# Mutations in an antibody Fv directed at a DUF2442 protein

The target was a DUF2442 domain-containing protein from Bacillota.

Target sequence: MQDYFPVVVQVIPLDNYHVQVFFDNGKIVEYDASSLLQGEVFKPLQDIQVFKDTCTVLNDTLAWDISGDRSLSECIDLDPFMLYELESINHLIA

Starting Fv, numbered sequentially along each chain: VH: QITLKESGPTLVKPTQTLTLTCTFSGFSLERQGTLVSWIRQPPGKALEWLALIWWNDDNENNPSLKSRLTVTKDTSKNQVVLTMTNMDPVDTATYYCARGHFLEALRYWGQGTLVTVSS VL: DIQMTQSPSSLSTSVGDRVTITCRASQGVGSFLAWYQQKPGKAPKLLIYEASTLRSGVASRFSGSGSGTDFTFTISSLQPEDVATYFCQQYYDYPLTFGQGTKLEIK

Folding the sequences together gives this model.
Amino acid sequence: MQDYFPVVVQVIPLDNYHVQVFFDNGKIVEYDASSLLQGEVFKPLQDIQVFKDTCTVLNDTLAWDISGDRSLSECIDLDPFMLYELESINHLIA
Amino acid sequence: QITLKESGPTLVKPTQTLTLTCTFSGFSLERQGTLVSWIRQPPGKALEWLALIWWNDDNENNPSLKSRLTVTKDTSKNQVVLTMTNMDPVDTATYYCARGHFLEALRYWGQGTLVTVSS
Amino acid sequence: DIQMTQSPSSLSTSVGDRVTITCRASQGVGSFLAWYQQKPGKAPKLLIYEASTLRSGVASRFSGSGSGTDFTFTISSLQPEDVATYFCQQYYDYPLTFGQGTKLEIK
């Protein structure tokens, strides 16, 4: 069996603190980030405009670049294996 | 597919040093945010988190055991090694390794290995 | 250290019954709370993370709620395969700590 290491290639933040996540193999998932915002490191993202504006792909995964300098050591990034476990929403996207 | 497996001795005498190896596949411990934790469970008792090592070699140890624990990794072999000194019968437990990520629950666990500490 | 106190320590009930297990943290942990199922001789299996988020592939009869210090785990209709020990765990701060477990049995 060939091991697939999930690689995120695109993210689209939504107004309800969800993010659509696009993997390089074509899988698309929707991640609900709302519970995550209770963490101290994620507190700036409670502002929806900051959440949307800083949302990006770094380290081949969903991340928020709070500093704006795309520093790998200063971004908040999520586990791509966790994201890949989510149920596909490909059937909902036309 | 992510897998982890613990290996090492199943019987250790009091005062000896325990060395356990976690061998994993399906992920890289070089990826930012990735960690491997060690957890133990005495027979019939609660789980106790022992230590972890991050992708960048940073460690966290349970303060109740800090001076006894060392965790190292060899990313070229996909291995993490736990060393625990001065073993005592109260340390008899099943020892697990688990893959985690920054601020996330432990999703992927090894099957565990029972280590008995007896004279 | 954040202590996790779980209640009850054991529970015996019938297939189809609603099961409720509670977990209390000694300090606020936000939503950084997980629930695990462990069957004899097996490693724990993550069921719920972020207090209420069901892991993909886990049956919908399982649910979690709460934030801060008080958390609840529910099985809406107990099935025979749900016989196991259930643990809560906080991952807000180190050391990571677990509840003592709730052993669930069928009458």

Every structure and binding outcome described here came from computation, and none from measurement.

Round 1. Heavy-chain R to Y at position 107 was combined with light-chain F to T at position 32. The variant was far inferior to the start by the score. Heavy-chain R107 had lain against target M82 and formed a salt bridge with target E85, while light-chain F32 had covered target G39. The variant could not be placed reliably, so the loss of a charge and of an aromatic surface both remained possible causes. The start stayed the working design.

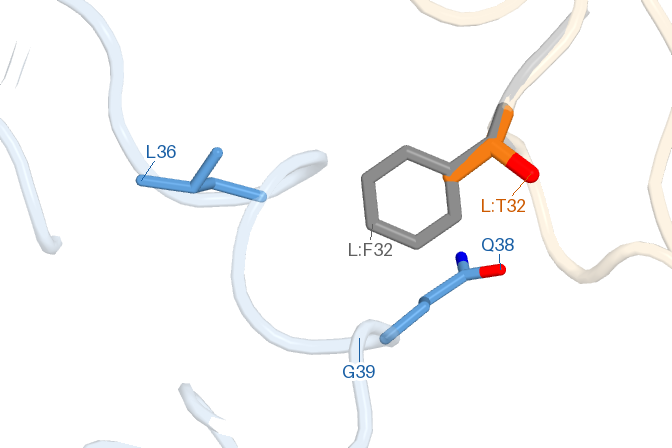
Light-chain F to T at position 32, overlaid on the earlier pose, with the old side chain gray, the new one orange and target L36, Q38 and G39 blue. In every panel, a dashed line is a polar contact in that particular model; only those that persist from model to model count as bonds in the text.

Round 2. The light-chain mutation T to K at position 53 was expected to enhance affinity greatly. Threonine had made no consistent contact, whereas lysine hydrogen-bonded to the backbone of target D32, probably because its longer side chain could span the gap. Nearby in CDR-L2, light-chain E50 exchanged packing against target S35 for a hydrogen bond to it. This variant became the working design.

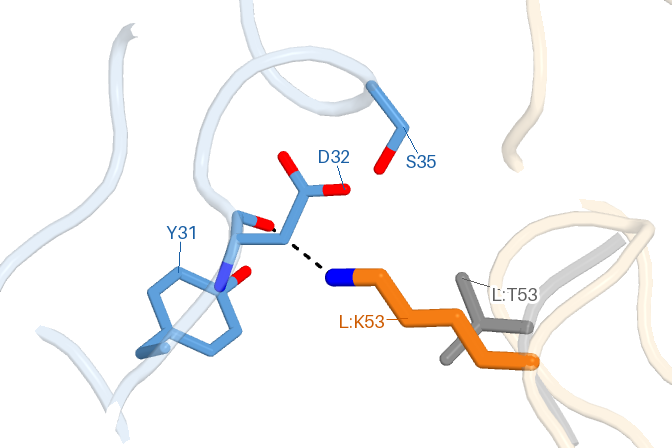
Light-chain T to K at position 53, with target Y31, D32 and S35.

Round 3. Heavy-chain R to K at position 107 proved far inferior to the working design by the score and was discarded. No dependable pose emerged to show what became of the contacts with target M82 and E85. Since lysine kept the positive charge, arginine's reach or its flat guanidinium group apparently mattered too.

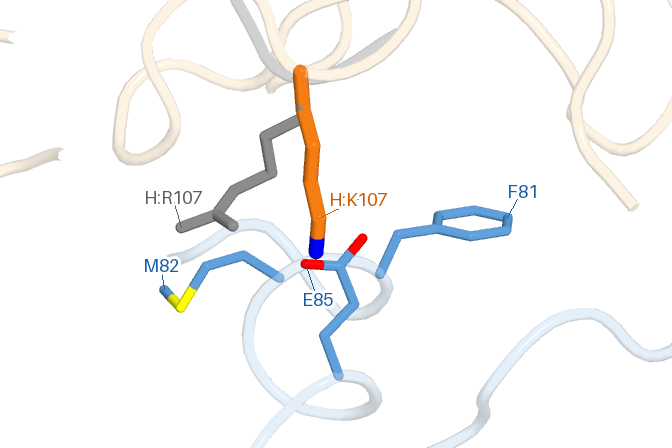
Heavy-chain R to K at position 107, overlaid on the earlier pose beside target F81, M82 and E85.

Round 4. Heavy-chain R to F at position 107 was paired with light-chain R to Y at position 55. A large reduction in affinity was expected, and neither mutation was kept. Both arginines had formed salt bridges with target E85, which neutral rings could not reproduce. That offered a plausible explanation, although the variant's binding geometry was uncertain.

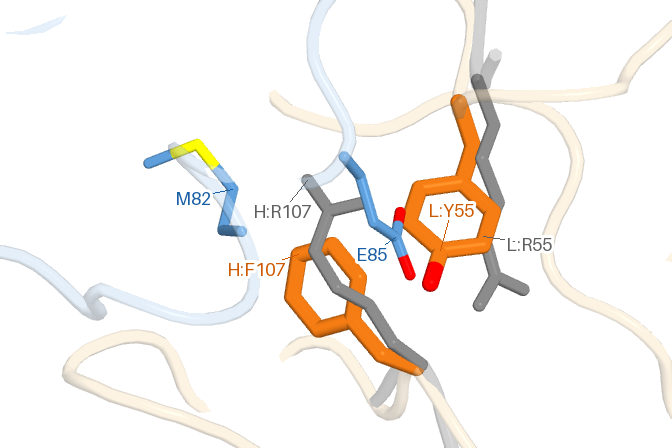
Heavy-chain R to F at position 107 and light-chain R to Y at position 55, overlaid on the earlier pose near target M82 and E85.

Round 5. Changing heavy-chain R to F at position 31 gave a design inferior by the score, which was set aside. This CDR-H1 arginine had hydrogen-bonded to the target backbone at P6, N59 and D60 while resting on target P80. Phenylalanine, with no side-chain donor, preserved only the proline contact. Added packing elsewhere, against target F81, S35 and D32, seemingly did not repay the lost bonds.

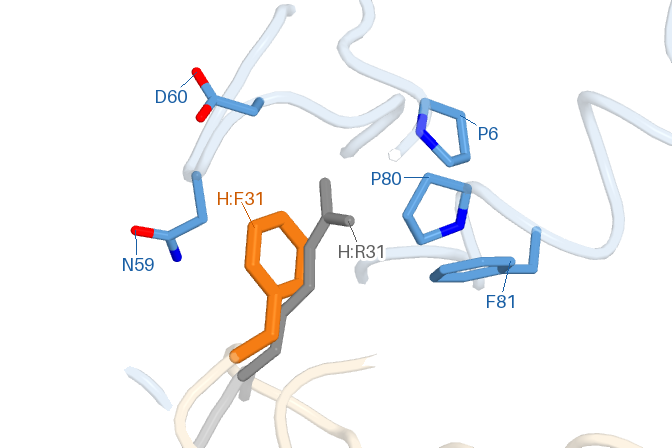
Heavy-chain R to F at position 31, with target P6, N59, D60 and P80.

Round 6. Heavy-chain Y to M at position 108 and light-chain R to N at position 55 were together expected to reduce affinity sharply, and both were dropped. Target E85 had received a hydrogen bond from the tyrosine and a salt bridge from the arginine. Removing these partners may have undermined that site, but the modelled complex was too uncertain to confirm it.

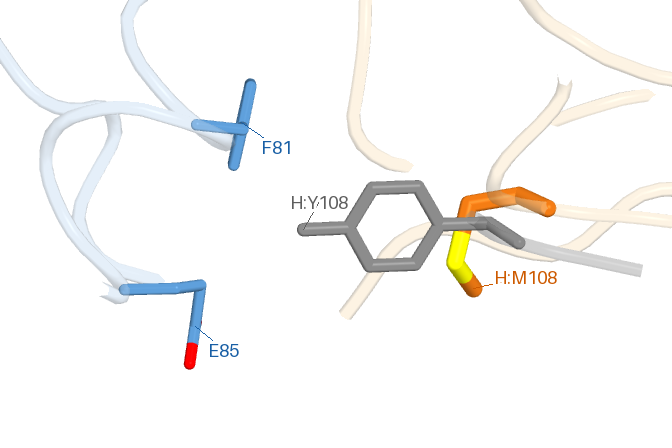
Heavy-chain Y to M at position 108, with target F81 and E85.

Round 7. Light-chain R to H at position 55 was far inferior by the score. Histidine, shorter and mostly uncharged at neutral pH, only grazed target E85, where arginine had formed a salt bridge. Heavy-chain R107 also lost its bridge to that glutamate, suggesting that the two chains supported one another around it. The working design kept its arginine.

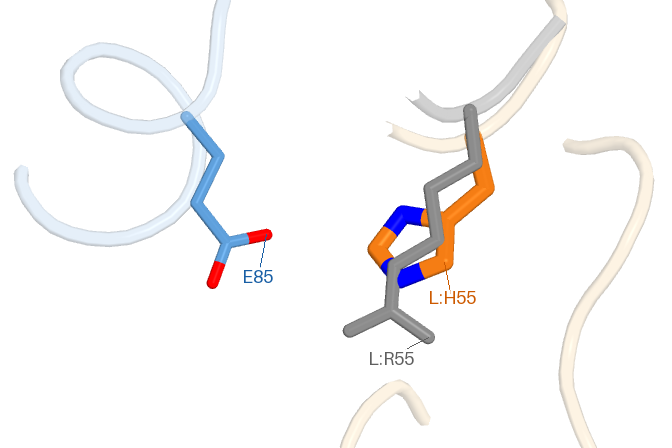
Light-chain R to H at position 55, with target E85.

Round 8. Two heavy-chain mutations were made, Q to H at position 32 and E to S at position 104. The result was superior by the score. Glutamine had touched target N59 and hydrogen-bonded to the backbone of target L72. Histidine stayed against target N59, bonded to the backbone of target S73, and added both packing and a hydrogen bond with target D77. The glutamate had pressed against target D79 and M82, whereas serine scarcely reached the aspartate. New contacts, relief of repulsion between acids, or both could have accounted for the gain. Both mutations entered the working design.

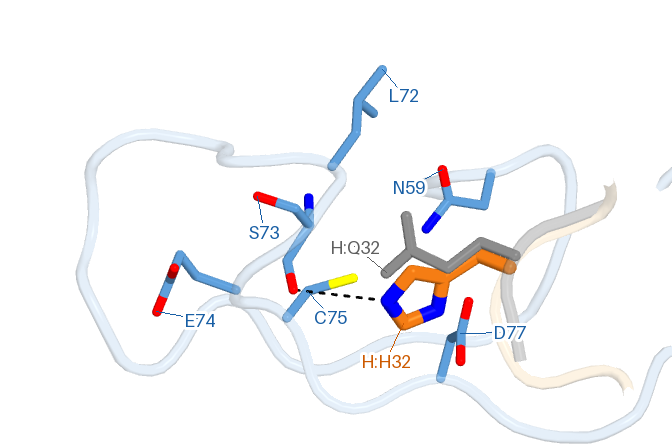
Heavy-chain Q to H at position 32, with target N59, L72, S73 and D77.

Round 9. Heavy-chain R to K at position 107, now made in the updated working design, was expected to reduce affinity and was not adopted. Lysine maintained the salt bridge with target E85 but packed against that residue instead of target M82. Heavy-chain H32 also lost its bond to the backbone of target S73. A salt bridge alone appeared insufficient here.

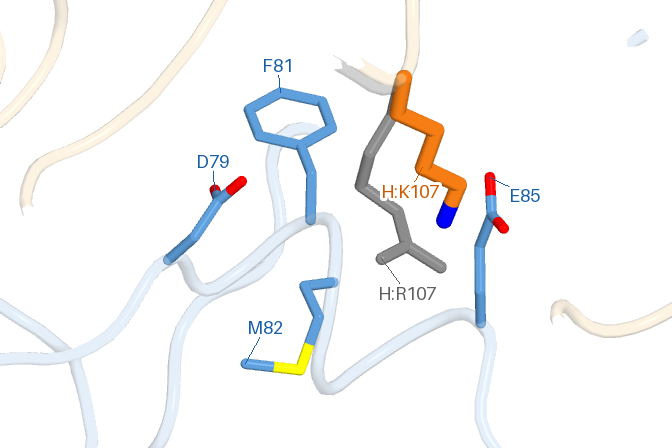
Heavy-chain R to K at position 107, with target D79, F81, M82 and E85.

Round 10. Adjacent heavy-chain residues in CDR-H3 were changed, F to T at position 102 and L to Y at position 103. The pair was expected to enhance affinity. Phenylalanine had covered target V41 and leucine target F42. Afterwards tyrosine covered both and reached target I76, while threonine merely brushed target D77. Heavy-chain H32 gave up its bond to target S73 and its packing against target D77. One well-placed ring may have suited this hydrophobic patch better than the earlier arrangement, though the mutations were not tested separately. Both were carried forward.

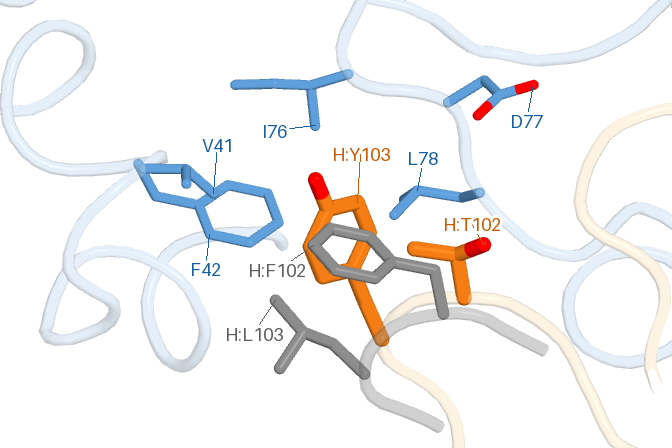
Heavy-chain F to T at position 102 and L to Y at position 103, with target V41, F42, I76 and D77.

Round 11. Heavy-chain R to E at position 107 accompanied light-chain F to I at position 32. By the score the combination was far inferior, and it was rejected. Glutamate still met target M82, but it replaced a salt bridge with a negative charge close to target D79 and E85. Light-chain F32 had by now spanned target L36, G39 and F42, of which isoleucine reached only L36. Repulsion and lost packing may both have contributed.

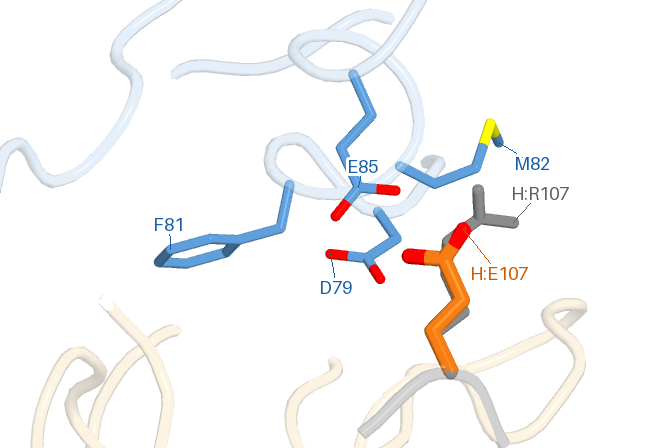
Heavy-chain R to E at position 107, with target D79, M82 and E85.

Round 12. With heavy-chain F to M at position 27, reduced affinity was expected, so the working design stood. Phenylalanine had rested against target F81, whereas methionine settled against target F5. The flexible side chain's new contact was apparently a poor exchange for packing between aromatic rings.

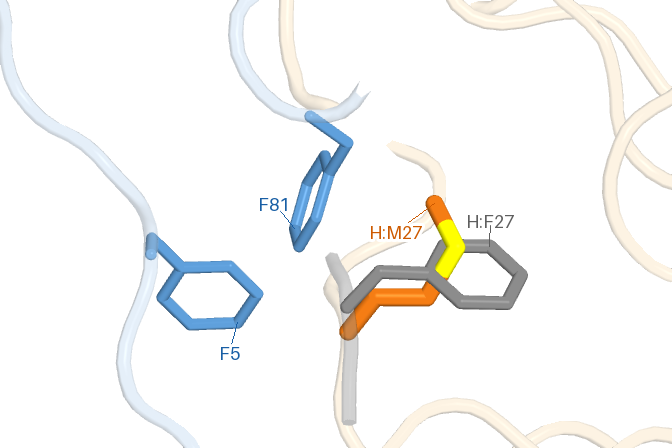
Heavy-chain F to M at position 27, with target F5 and F81.

Round 13. Heavy-chain Y to I at position 103 was inferior by the score, and tyrosine was retained. Isoleucine held on to target F42 but lost target V41 and I76. This single mutation supported the inference that the patch called for a broad side chain, beyond hydrophobicity alone.

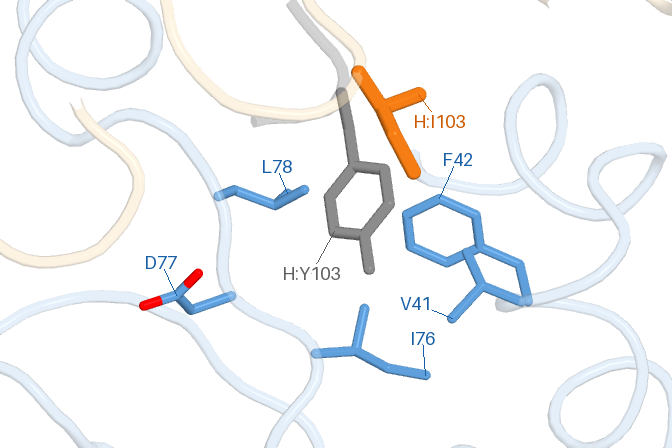
Heavy-chain Y to I at position 103, with target V41, F42 and I76.

Round 14. Heavy-chain F to R at position 27, together with light-chain S to G at position 31, was expected to reduce affinity. Arginine left target F81 to lie against target F5 and hydrogen-bond to the backbone of target Y4. Glycine kept little of serine's contact with target S35, although light-chain S56 gained packing against target E85. The departure from target F81 echoed round 12, but either mutation could have been responsible, and neither was kept.

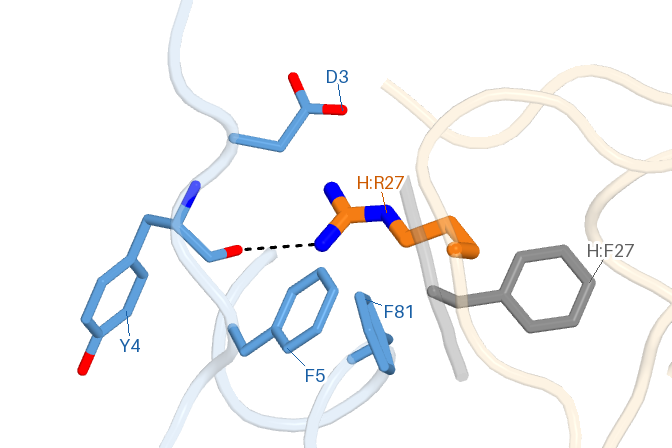
Heavy-chain F to R at position 27, with target Y4, F5 and F81.

Round 15. Heavy-chain R to H at position 107 was combined with light-chain F to I at position 32. The variant was inferior by the score and went no further. Histidine preserved contact with target M82 without the salt bridge to target E85, and isoleucine again reached only target L36. Round 11 shared this light-chain mutation and fared worse, suggesting that these acidic surroundings tolerated a largely neutral residue better than a negative one.

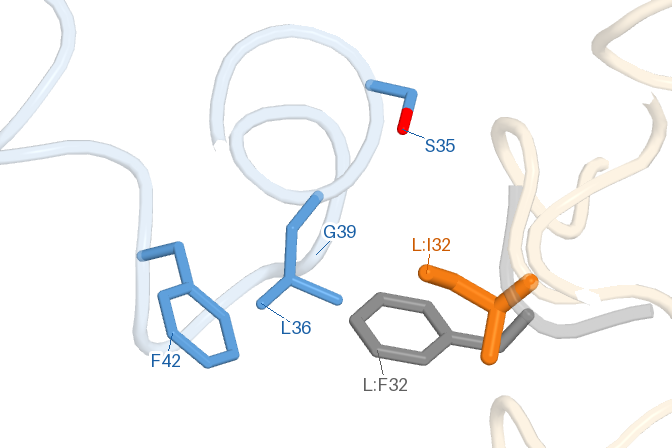
Light-chain F to I at position 32, with target L36, G39 and F42.

Round 16. The heavy-chain mutations G to L at position 26 and H to I at position 101 were expected to reduce affinity severely and were abandoned. Glycine had lightly approached target D3, F5 and F81, while histidine had lain along target D77, L78 and D79. Leucine might have strained its loop, or isoleucine might have fitted that acidic stretch poorly. Without a trustworthy pose, the cause remained open.

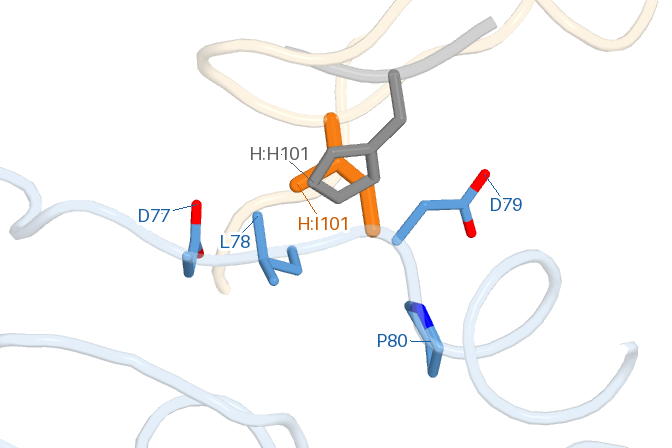
Heavy-chain H to I at position 101, with target D77, L78, D79 and P80.

Round 17. Heavy-chain S to L at position 28 left the score essentially unchanged. Leucine packed against target F5, which serine had only skimmed, but the added contact brought no evident benefit. The working design retained serine.

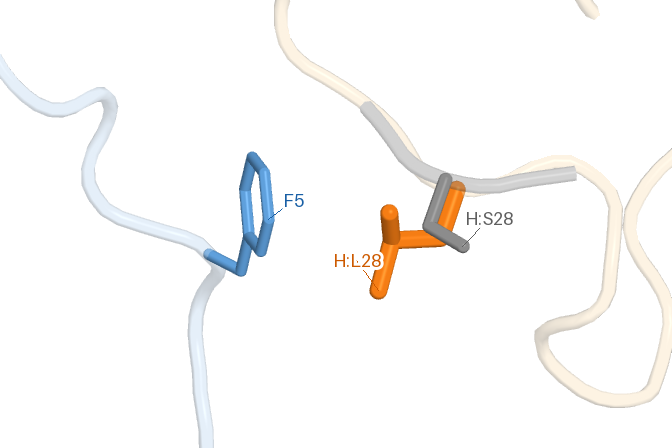
Heavy-chain S to L at position 28, with target F5.

Round 18. Light-chain G to K at position 30 was inferior by the score and was not taken up. Glycine had hardly met target Q38, whereas lysine lay against it and hydrogen-bonded to its backbone. However, packing was lost between heavy-chain Y103 and target I76, light-chain S31 and target S35, and light-chain F32 and target F42. The local gain seemed to come at the expense of the neighbouring fit.

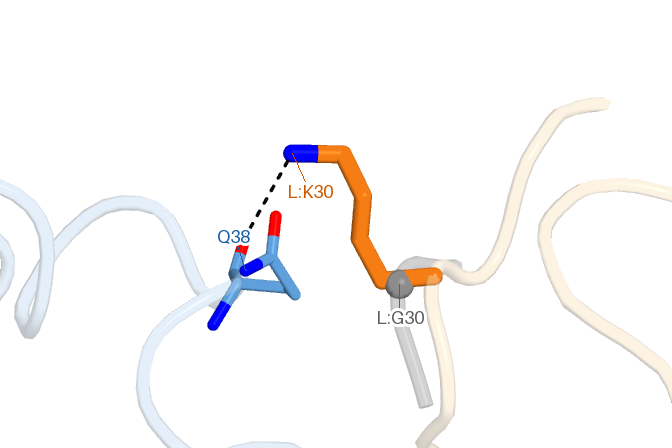
Light-chain G to K at position 30, with target Q38.

The best design overall was that of round 10, far superior to the start by the score and with a confidently predicted interface. It carried light-chain K53 and heavy-chain H32, T102, Y103 and S104.

Final sequence: VH: QITLKESGPTLVKPTQTLTLTCTFSGFSLERHGTLVSWIRQPPGKALEWLALIWWNDDNENNPSLKSRLTVTKDTSKNQVVLTMTNMDPVDTATYYCARGHTYSALRYWGQGTLVTVSS VL: DIQMTQSPSSLSTSVGDRVTITCRASQGVGSFLAWYQQKPGKAPKLLIYEASKLRSGVASRFSGSGSGTDFTFTISSLQPEDVATYFCQQYYDYPLTFGQGTKLEIK

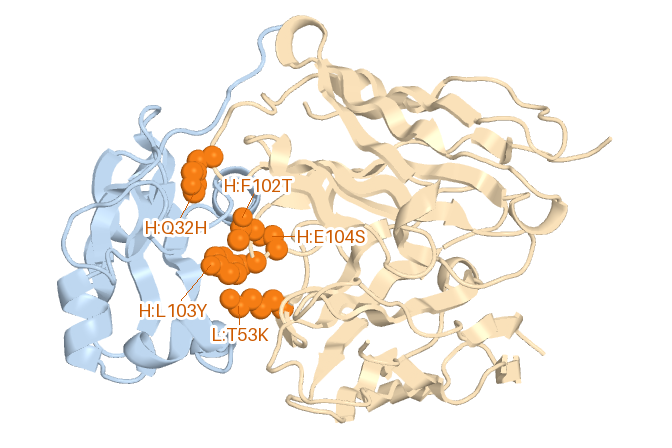
The final complex, with the target pale blue, the Fv pale orange and side chains that differ from the start shown as orange spheres.

The predictions favored a binder that met the target's acids with arginines. Heavy-chain R107 and light-chain R55 paired with target E85, supported by a hydrogen bond from heavy-chain Y108, while heavy-chain R99, which was never varied, paired with target D79. Long hydrogen-bond donors, heavy-chain R31 and light-chain K53, were preferred opposite the target's backbone. Near target D77 and D79, where heavy-chain H101 also packed, heavy-chain H32 and the small, neutral S104 were favored as a pair.

Aromatic rings were the predicted preference at the hydrophobic patches: heavy-chain F27 against target F81, heavy-chain Y103 across target V41, F42 and I76, and probably light-chain F32 over target L36, G39 and F42, although it was never changed alone. The predictions argued against placing negative charge near target D79 or E85, replacing the arginines around that glutamate even conservatively, and trading established aromatic packing for new contacts at target F5 or Q38.